The target is the ISP3 C-terminal domain-containing protein from Piroplasmida.

Target sequence: MSVKTSFNNFFGLFNSCCAHGNSTKQETFDEDLEEQNFKEKLQDYLDVIVLLEDGTKLSCTLHVNCETSLVRIACDKQVREIDFASVKKILHTKDELSRIQTTGNSMNYNTTVAFHLLENGNCIPVSFSNTREKRMFLNILSPFIPT

Starting binder sequence: SRERRRRERERERREEIIKVAVNLLRRLREARRENEGDPEEERRLDEAERVAREHFVRAMRKYGMPEEDAAALFDRIYREVMSQ

Modelled complex:
Amino acid sequence: MSVKTSFNNFFGLFNSCCAHGNSTKQETFDEDLEEQNFKEKLQDYLDVIVLLEDGTKLSCTLHVNCETSLVRIACDKQVREIDFASVKKILHTKDELSRIQTTGNSMNYNTTVAFHLLENGNCIPVSFSNTREKRMFLNILSPFIPT
Amino acid sequence: SRERRRRERERERREEIIKVAVNLLRRLREARRENEGDPEEERRLDEAERVAREHFVRAMRKYGMPEEDAAALFDRIYREVMSQ
């Protein structure tokens, strides 16, 4: 077994064969760069909305540290740290999210994920600013937590 | 070629999954040592270890490792980390 990691190769430039070297390939590089920038933002702080069961929306910050395998959610003066191994699944489809009890039908399924925790089966719905953030979040976390 | 790039990406993802698993297990080992003699915490840590194994095997299979090989690899990593 090899434990050797090629971390730079994973996040380095993928030298795609450009049939023409024009805007289509540039858009692909911009999307990869955008995802890398988003991953760095996740390591610092990302502004998110946490949706409570009573329909309340809390402005929180989200931090993901892959080195310590921790998700941190900070809302006001409360901080909750969640191990990757404490998350059964990250719910993200309309079918999955529609089963979460919340008052007022305020959930935007296109921008929301939910951490389905092992403890008591609790879910923490988290809403991103847009669908691209949700997609990039899922791409970044899927190697570590079932989606 | 595209196939070569795909295999390289899968290999890189598997290596990242291994690194994350090692780091997670080290933290669980430390938590177990800090909470020795607390039955509730010991049960919680046992469950976390089972979930970590399940996540690892599923992820490694997604990126091209047979399930039995992924399980054997996790069990070897577990033994090495916990013996430190």
């Amino acid at each position: 077994m090899s434990v050797k990691t090629s971390f730079n190769n994973f996040f380095g430039l993928f030298n795609s064969c450009c049939a023409h070297g024009n805007s289509t390939k540039q858009e692909t590089f911009d999307e990869d760069l955008e995802e890398q920038n988003f991953k760095e933002k996740l390591q610092d702080y990302l502004d998110v909305i946490v949706l409570l069961e009573d329909g309340t929306k809390l402005s929180c910050t989200l931090h993901v540290n892959c080195e310590t395998s921790l998700v941190r959610i900070a809302c006001d003066k409360q901080v909750r740290e969640i191990d990757f191994a404490s998350v059964k699944k990250i719910l993200h489809t309309k079918d999955e999210l529609s089963r979460i009890q919340t008052t007022g039908n305020s959930m935007n399924y296109n921008t929301t994920v939910a951490f389905h925790l092992l403890e008591n089966g609790n879910c923490i719905p988290v809403s991103f600013s847009n669908t691209r953030e949700k997609r990039m979040f899922l791409n970044i976390l899927s190697p570590f937590i079932p989606t | 070629s595209r196939e070569r790039r795909r295999r390289e990406r899968e290999r890189e993802r598997r290596e990242e999954i291994i690194k994350v698993a090692v780091n997670l297990l080290r933290r669980l080992r430390e938590a177990r040592r800090e909470n020795e003699g607390d039955p509730e915490e010991e049960r919680r840590l046992d469950e976390a270890e089972r979930v970590a194994r399940e996540h690892f095997v599923r992820a490694m299979r997604k990126y091209g490792m047979p399930e039995e090989d992924a399980a054997a690899l996790f069990d070897r990593i577990y033994r090495e980390v916990m013996s430190q």

Nothing here comes from a binding experiment: every structure and every effect is a prediction.

Trial 1 replaces K with R at position 62, in the binder's second helix. Swapped into the template (the best design so far, here the starting binder), the replacement leaves predicted binding about the same. K62 only grazes the target's S142, while R62 hydrogen-bonds to it. A flexible side chain may gain little from a bond that water could equally supply. The template keeps K62.

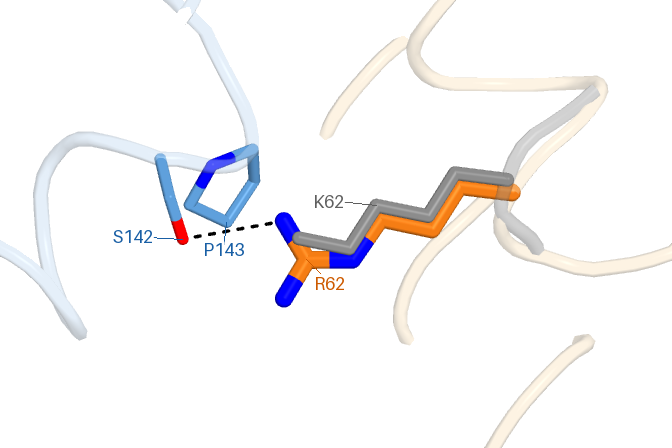
K to R at position 62 beside target S142 and P143, with the old side chain gray, the new one orange and target residues blue. The close-ups each come from a single predicted structure, whose polar contacts are dashed; the text follows the consensus of the predictions, so the two can differ.

Trial 2 is V to P at position 20, in the first helix. The modelled association is about as strong as the template's. V20 rests on the target's F84 and F144. In a shifted pose, P20 keeps F144, trades F84 for C66 and E67, and makes a backbone hydrogen bond to S69. Binder residues L24 and E47 gain packing, but E16 loses its hold on target K39 and F144. Gains and losses seem to cancel, and V20 stays.

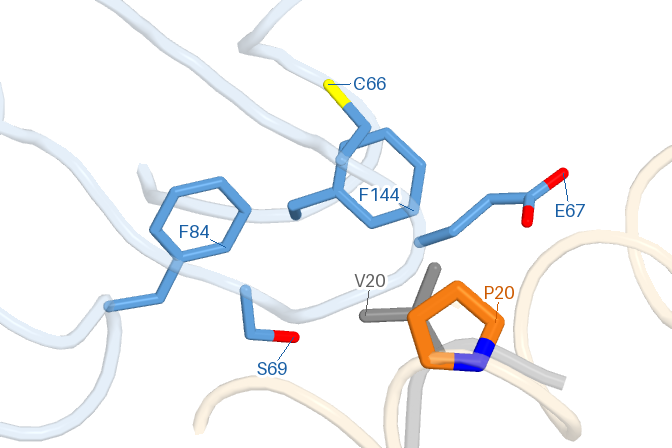
V to P at position 20, with target C66, E67, S69, F84 and F144.

Trial 3 combines V to F at position 20, L to H at position 24 and H to I at position 55. Predicted affinity decreases, and the variant has no reliable pose. In the template, V20 meets the target's two phenylalanines, L24 lies on target S69 and A85, and H55 hydrogen-bonds to the backbone of target V87 while touching P146. Isoleucine cannot make that bond and phenylalanine may crowd position 20, but the effects cannot be separated. None is kept.

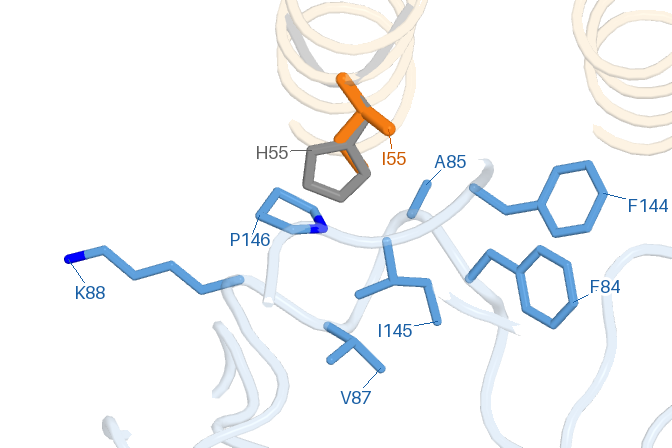
H to I at position 55, laid onto the template's pose, near target V87 and P146.

Trial 4 makes three replacements: K to T at position 19, V to L at position 20 and N to V at position 23. Together they severely impair predicted binding, leaving no trustworthy pose. K19 has no steady contact to lose, but N23 hydrogen-bonds to the backbone of target E67, which a valine side chain cannot do. Leucine also adds bulk against target F84 and F144. Either could be responsible, and the template stands.

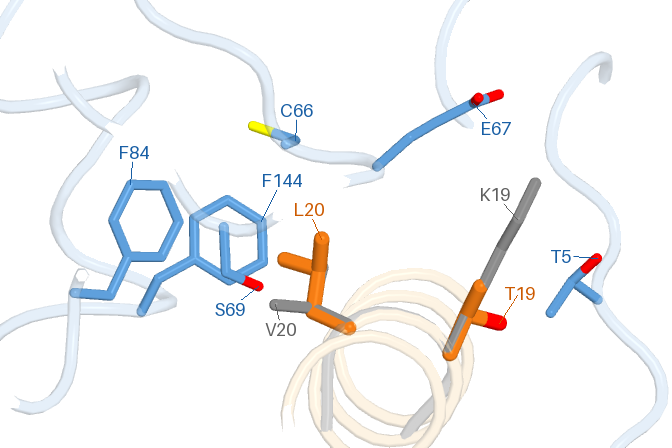
V to L at position 20 and K to T at position 19, laid onto the template's pose, near target E67, F84 and F144.

Trial 5 is A to L at position 48, in the second helix. This variant is predicted to hold the target more strongly. Alanine hardly reaches target A85, whereas leucine packs against both A85 and S86 as the pose shifts. The longer nonpolar side chain probably fills space left open over these two small residues. L48 joins the template.

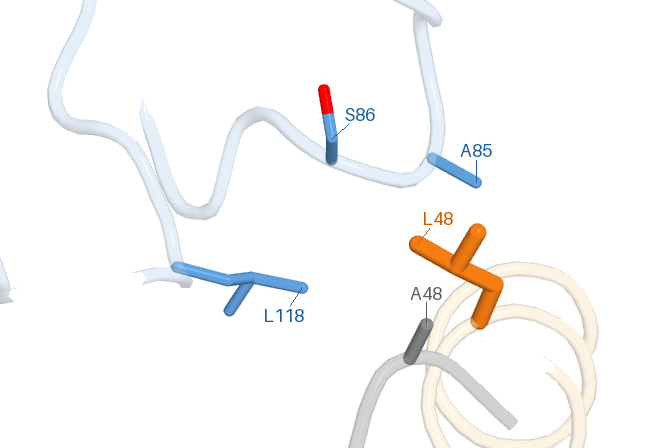
A to L at position 48, with target A85, S86 and L118.

Trial 6 combines L to A at position 24, E to D at position 47 and L to I at position 73. Computed affinity falls. A24 only brushes target S69, where leucine covers both S69 and A85, and the shorter D47 loses a faint contact with target L118. Position 73, in the third helix, has no steady target contact either way. Lost packing at 24 is a plausible cause, though it is not isolated. All three are dropped.

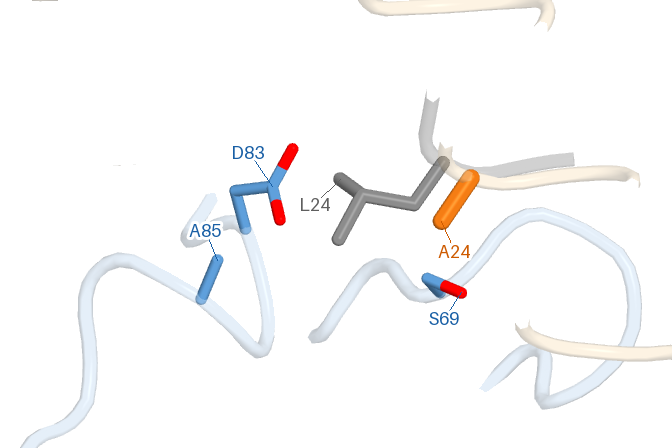
L to A at position 24, with target S69, D83 and A85.

Trial 7 is V to M at position 20. The replacement sharply weakens predicted binding, and no dependable pose emerges. In the current template, V20 nestles among target C66, F84 and F144, with a backbone hydrogen bond to S69. Methionine is also hydrophobic, so size or shape is the likely problem. A tight site would fit both the tolerance of proline and the poorer variants containing leucine or phenylalanine. V20 remains.

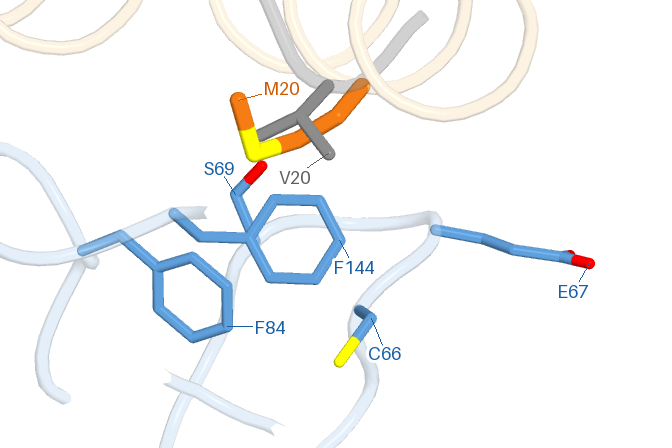
V to M at position 20, with target C66, S69, F84 and F144.

Trial 8 is L to Y at position 28, in the first helix. The modelled association is much stronger than the template's. L28 has no lasting target contact, but tyrosine reaches target D83, packing against it and forming a hydrogen bond. This apparently outweighs the loss of three binder contacts: V20 with S69, L24 with A85 and R58 with the S142 backbone. The trial does not separate the ring's contribution from the hydroxyl's. Y28 is carried forward.

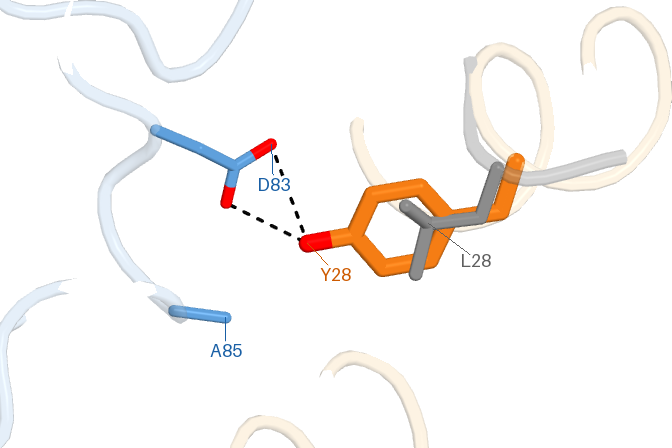
L to Y at position 28, with target D83 and A85.

Trial 9 is R to E at position 27. Predicted affinity drops steeply, with no credible pose. R27 hydrogen-bonds to the backbone of target T68 and S69, packs on L70 and forms a salt bridge with D83. Glutamate cannot donate those hydrogen bonds and would put a negative charge near D83, which likely undoes the whole arrangement. The template keeps R27.

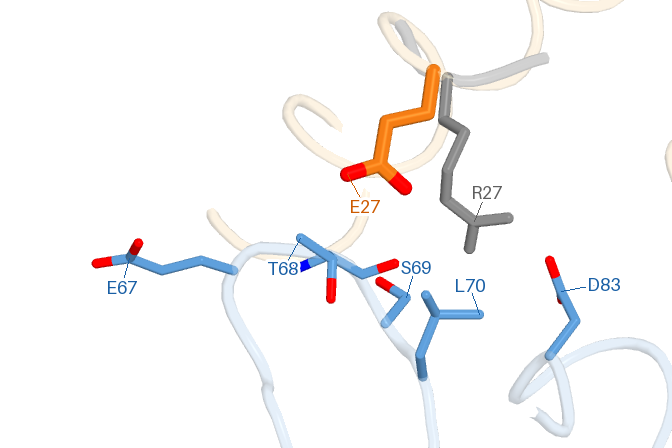
R to E at position 27, laid onto the template's pose, with target T68, S69, L70 and D83.

Trial 10 returns to V to P at position 20, now with L48 and Y28 present. Again, predicted binding is essentially unaltered. Proline keeps target F144, exchanges F84 for C66 and adds a backbone hydrogen bond to S69. Binder R58 regains its bond to the S142 backbone, while I17 loses target P143. A compact side chain seems acceptable here, even one that usually strains a helix, but V20 stays.

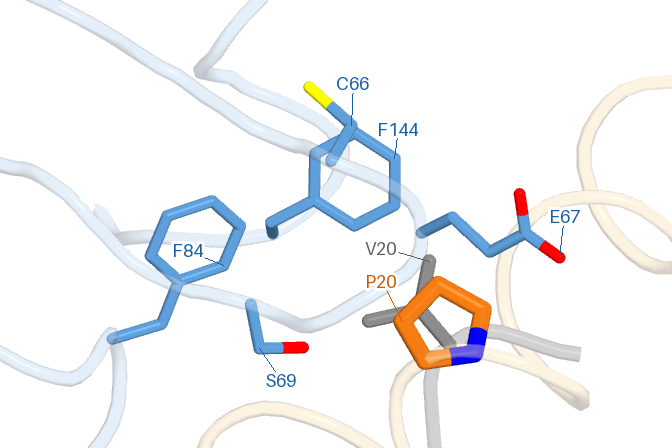
V to P at position 20, with target C66, S69, F84 and F144.

Trial 11 combines R to Q at position 27, Y to F at position 28 and K to E at position 62. The variant is predicted to bind far more weakly and cannot be placed with confidence. Q27 lacks the charge to pair with target D83, F28 lacks the hydroxyl that bonds to it, and E62 reverses a charge that only skims target S142. Trial 9 makes the loss of R27 the leading suspect, without proving it. The template is unchanged.

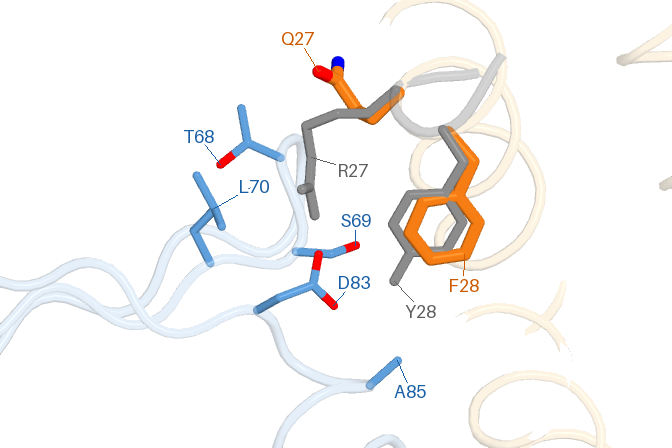
R to Q at position 27 and Y to F at position 28, laid onto the template's pose, near target T68, S69, L70 and D83.

Trial 12 is E to L at position 16, in the first helix. Computed affinity is maintained. E16 forms a salt bridge with target K39 and leans on F144. Leucine gives up the bridge but packs against target F10, F14 and F144, and binder R58 picks up the S142 backbone. Hydrophobic contact appears to be a fair exchange for the charge pair. E16 is retained.

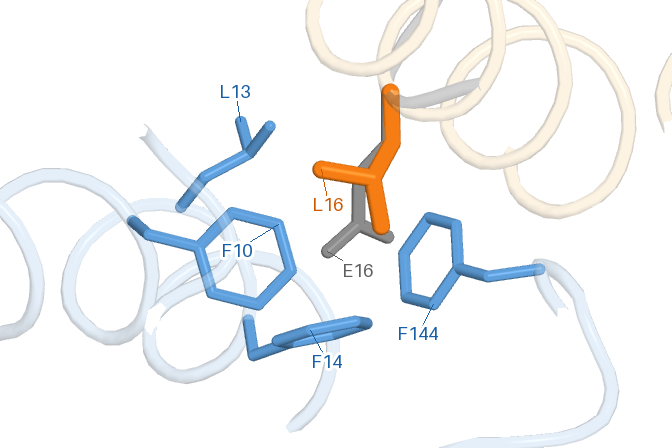
E to L at position 16, with the old binder laid onto the new pose, near target F10, L13, F14 and F144.

Trial 13 is L to Q at position 24. The replacement boosts predicted binding. Both side chains pack on target S69, so the direct contact does not explain the gain. Elsewhere on the binder, L48 gains packing on D83 and R58 bonds to the S142 backbone, while R27 loses its bond to the S69 backbone. A neutral amide may simply suit the polar surroundings better. Q24 enters the template.

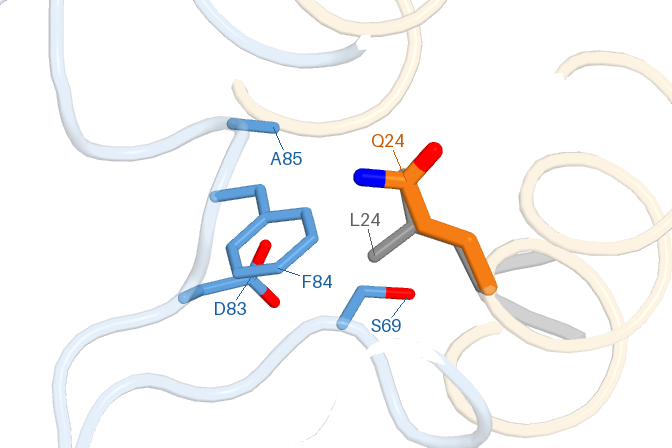
L to Q at position 24, with target S69, D83, F84 and A85.

Trial 14 is R to H at position 13. The modelled interaction is about as strong as before. R13 hydrogen-bonds to the backbone of target N139 and packs on P143, while histidine makes only a glancing contact with P143. These contacts therefore seem to contribute little. R13 stays.

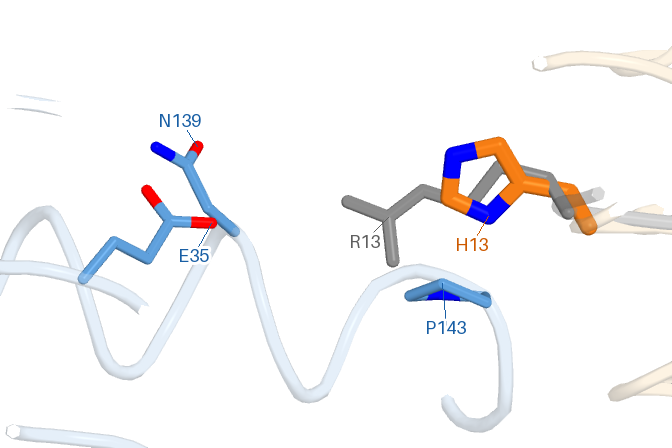
R to H at position 13, with target E35, N139 and P143.

Trial 15 is I to R at position 18. Predicted affinity holds level. Neither residue makes steady contact with the target, which is probably why even a switch from hydrophobic to charged passes unnoticed. The template keeps I18.

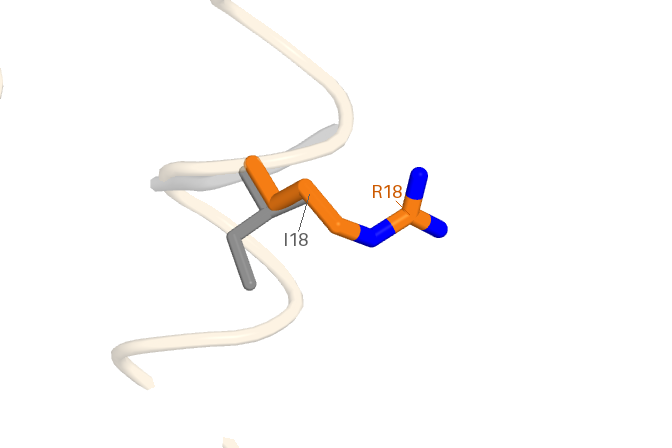
I to R at position 18, with no target residue close enough to draw.

Trial 16 is Q to E at position 24. The replacement impairs predicted binding. Glutamate still packs on target S69, but binder Y28 loses both its hydrogen bond and its packing with D83, which gains a salt bridge to binder R44. The two side chains are nearly the same size, so the likely trouble is a negative charge near D83. Q24 remains.

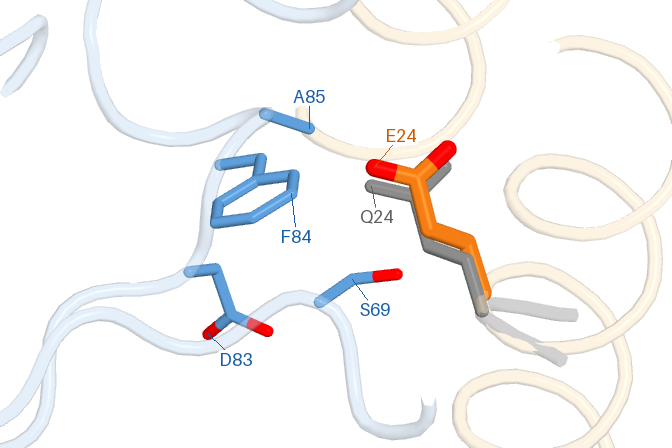
Q to E at position 24, with target S69, D83, F84 and A85.

Trial 17 is H to R at position 55. The computed association is far weaker than the template's. Arginine keeps histidine's contacts with target V87 and P146 and adds a hydrogen bond to the F84 backbone, but the pose shifts. Binder K19 gains a salt bridge with E67 and R27 a hydrogen bond to S69, while I17, V20 and V51 lose their packing on target P143, C66 and L118, respectively. The longer side chain seems to buy polar contacts at the cost of a close hydrophobic fit. H55 stays.

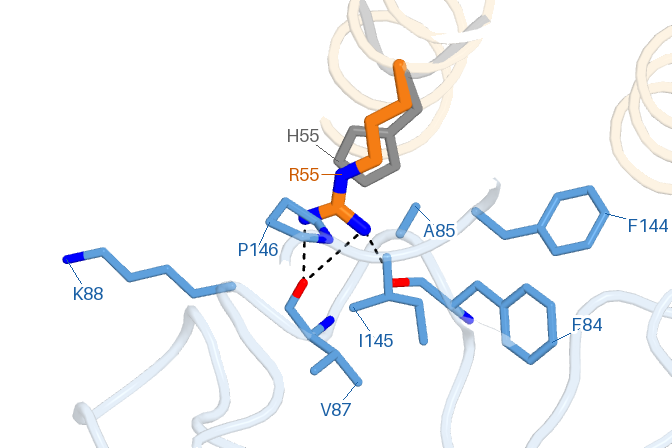
H to R at position 55, with the old binder laid onto the new pose, near target F84, V87 and P146.

Trial 18 combines Y to F at position 28, A to G at position 59 and R to V at position 61. Predicted affinity increases. F28 still packs on target D83 without the hydrogen bond, and binder Q24 now supplies one. G59 largely lets go of target P143, and position 61 has no steady contact before or after. Binder I17 gains packing on F144 and R27 a hydrogen bond to S69, while L48 loses D83. No single replacement can take the credit, but the tyrosine hydroxyl is evidently dispensable in this setting. All three are kept.

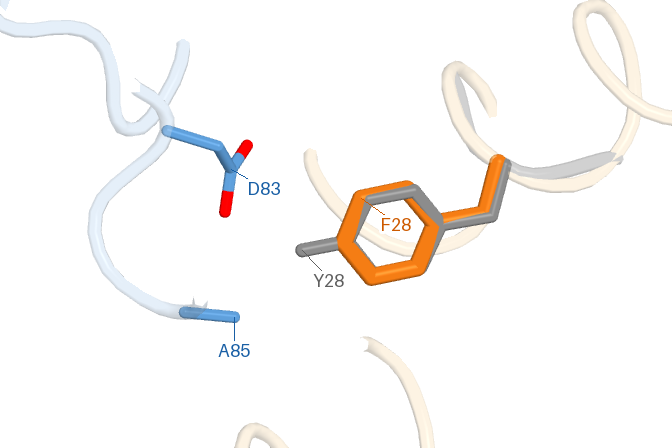
Y to F at position 28, with the old binder laid onto the new pose, near target D83 and A85.

That variant is the best overall, with a confidently modelled interface and far better predicted binding than the starting binder. It differs from the start by Q24, F28, L48, G59 and V61.

Final binder sequence: SRERRRRERERERREEIIKVAVNQLRRFREARRENEGDPEEERRLDELERVAREHFVRGMVKYGMPEEDAAALFDRIYREVMSQ

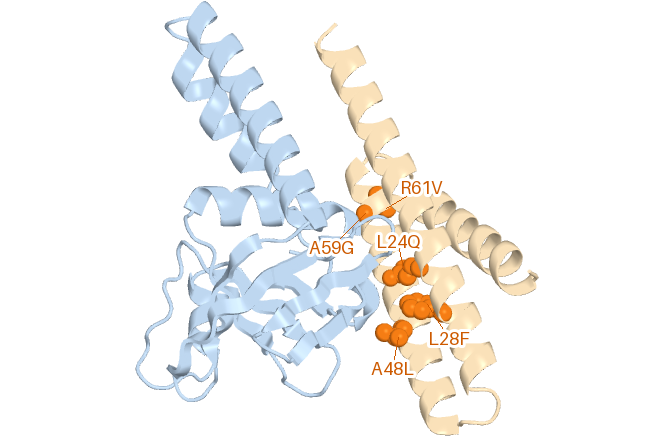
The final complex, with the target pale blue, the binder pale orange and side chains that differ from the start as orange spheres.

For this target, the predictions favor a binder that surrounds D83 with complementary side chains from its first helix. That means arginine at 27 for the salt bridge and the bonds to target T68 and S69, an aromatic ring at 28, and neutral glutamine at 24. They also favor a compact nonpolar residue at 20 against target F84 and F144, leucine at 48 over A85 and S86, and histidine at 55 by V87 and P146. Binder I17, N23, V51 and R58 support the modelled interface too, although none is tested alone.

Positions 13, 16, 18 and 62 tolerate the single replacements tried. The predictions argue against acidic residues at 24 or 27, bulkier side chains at 20, and arginine at 55, where extra polar contacts come with lost packing.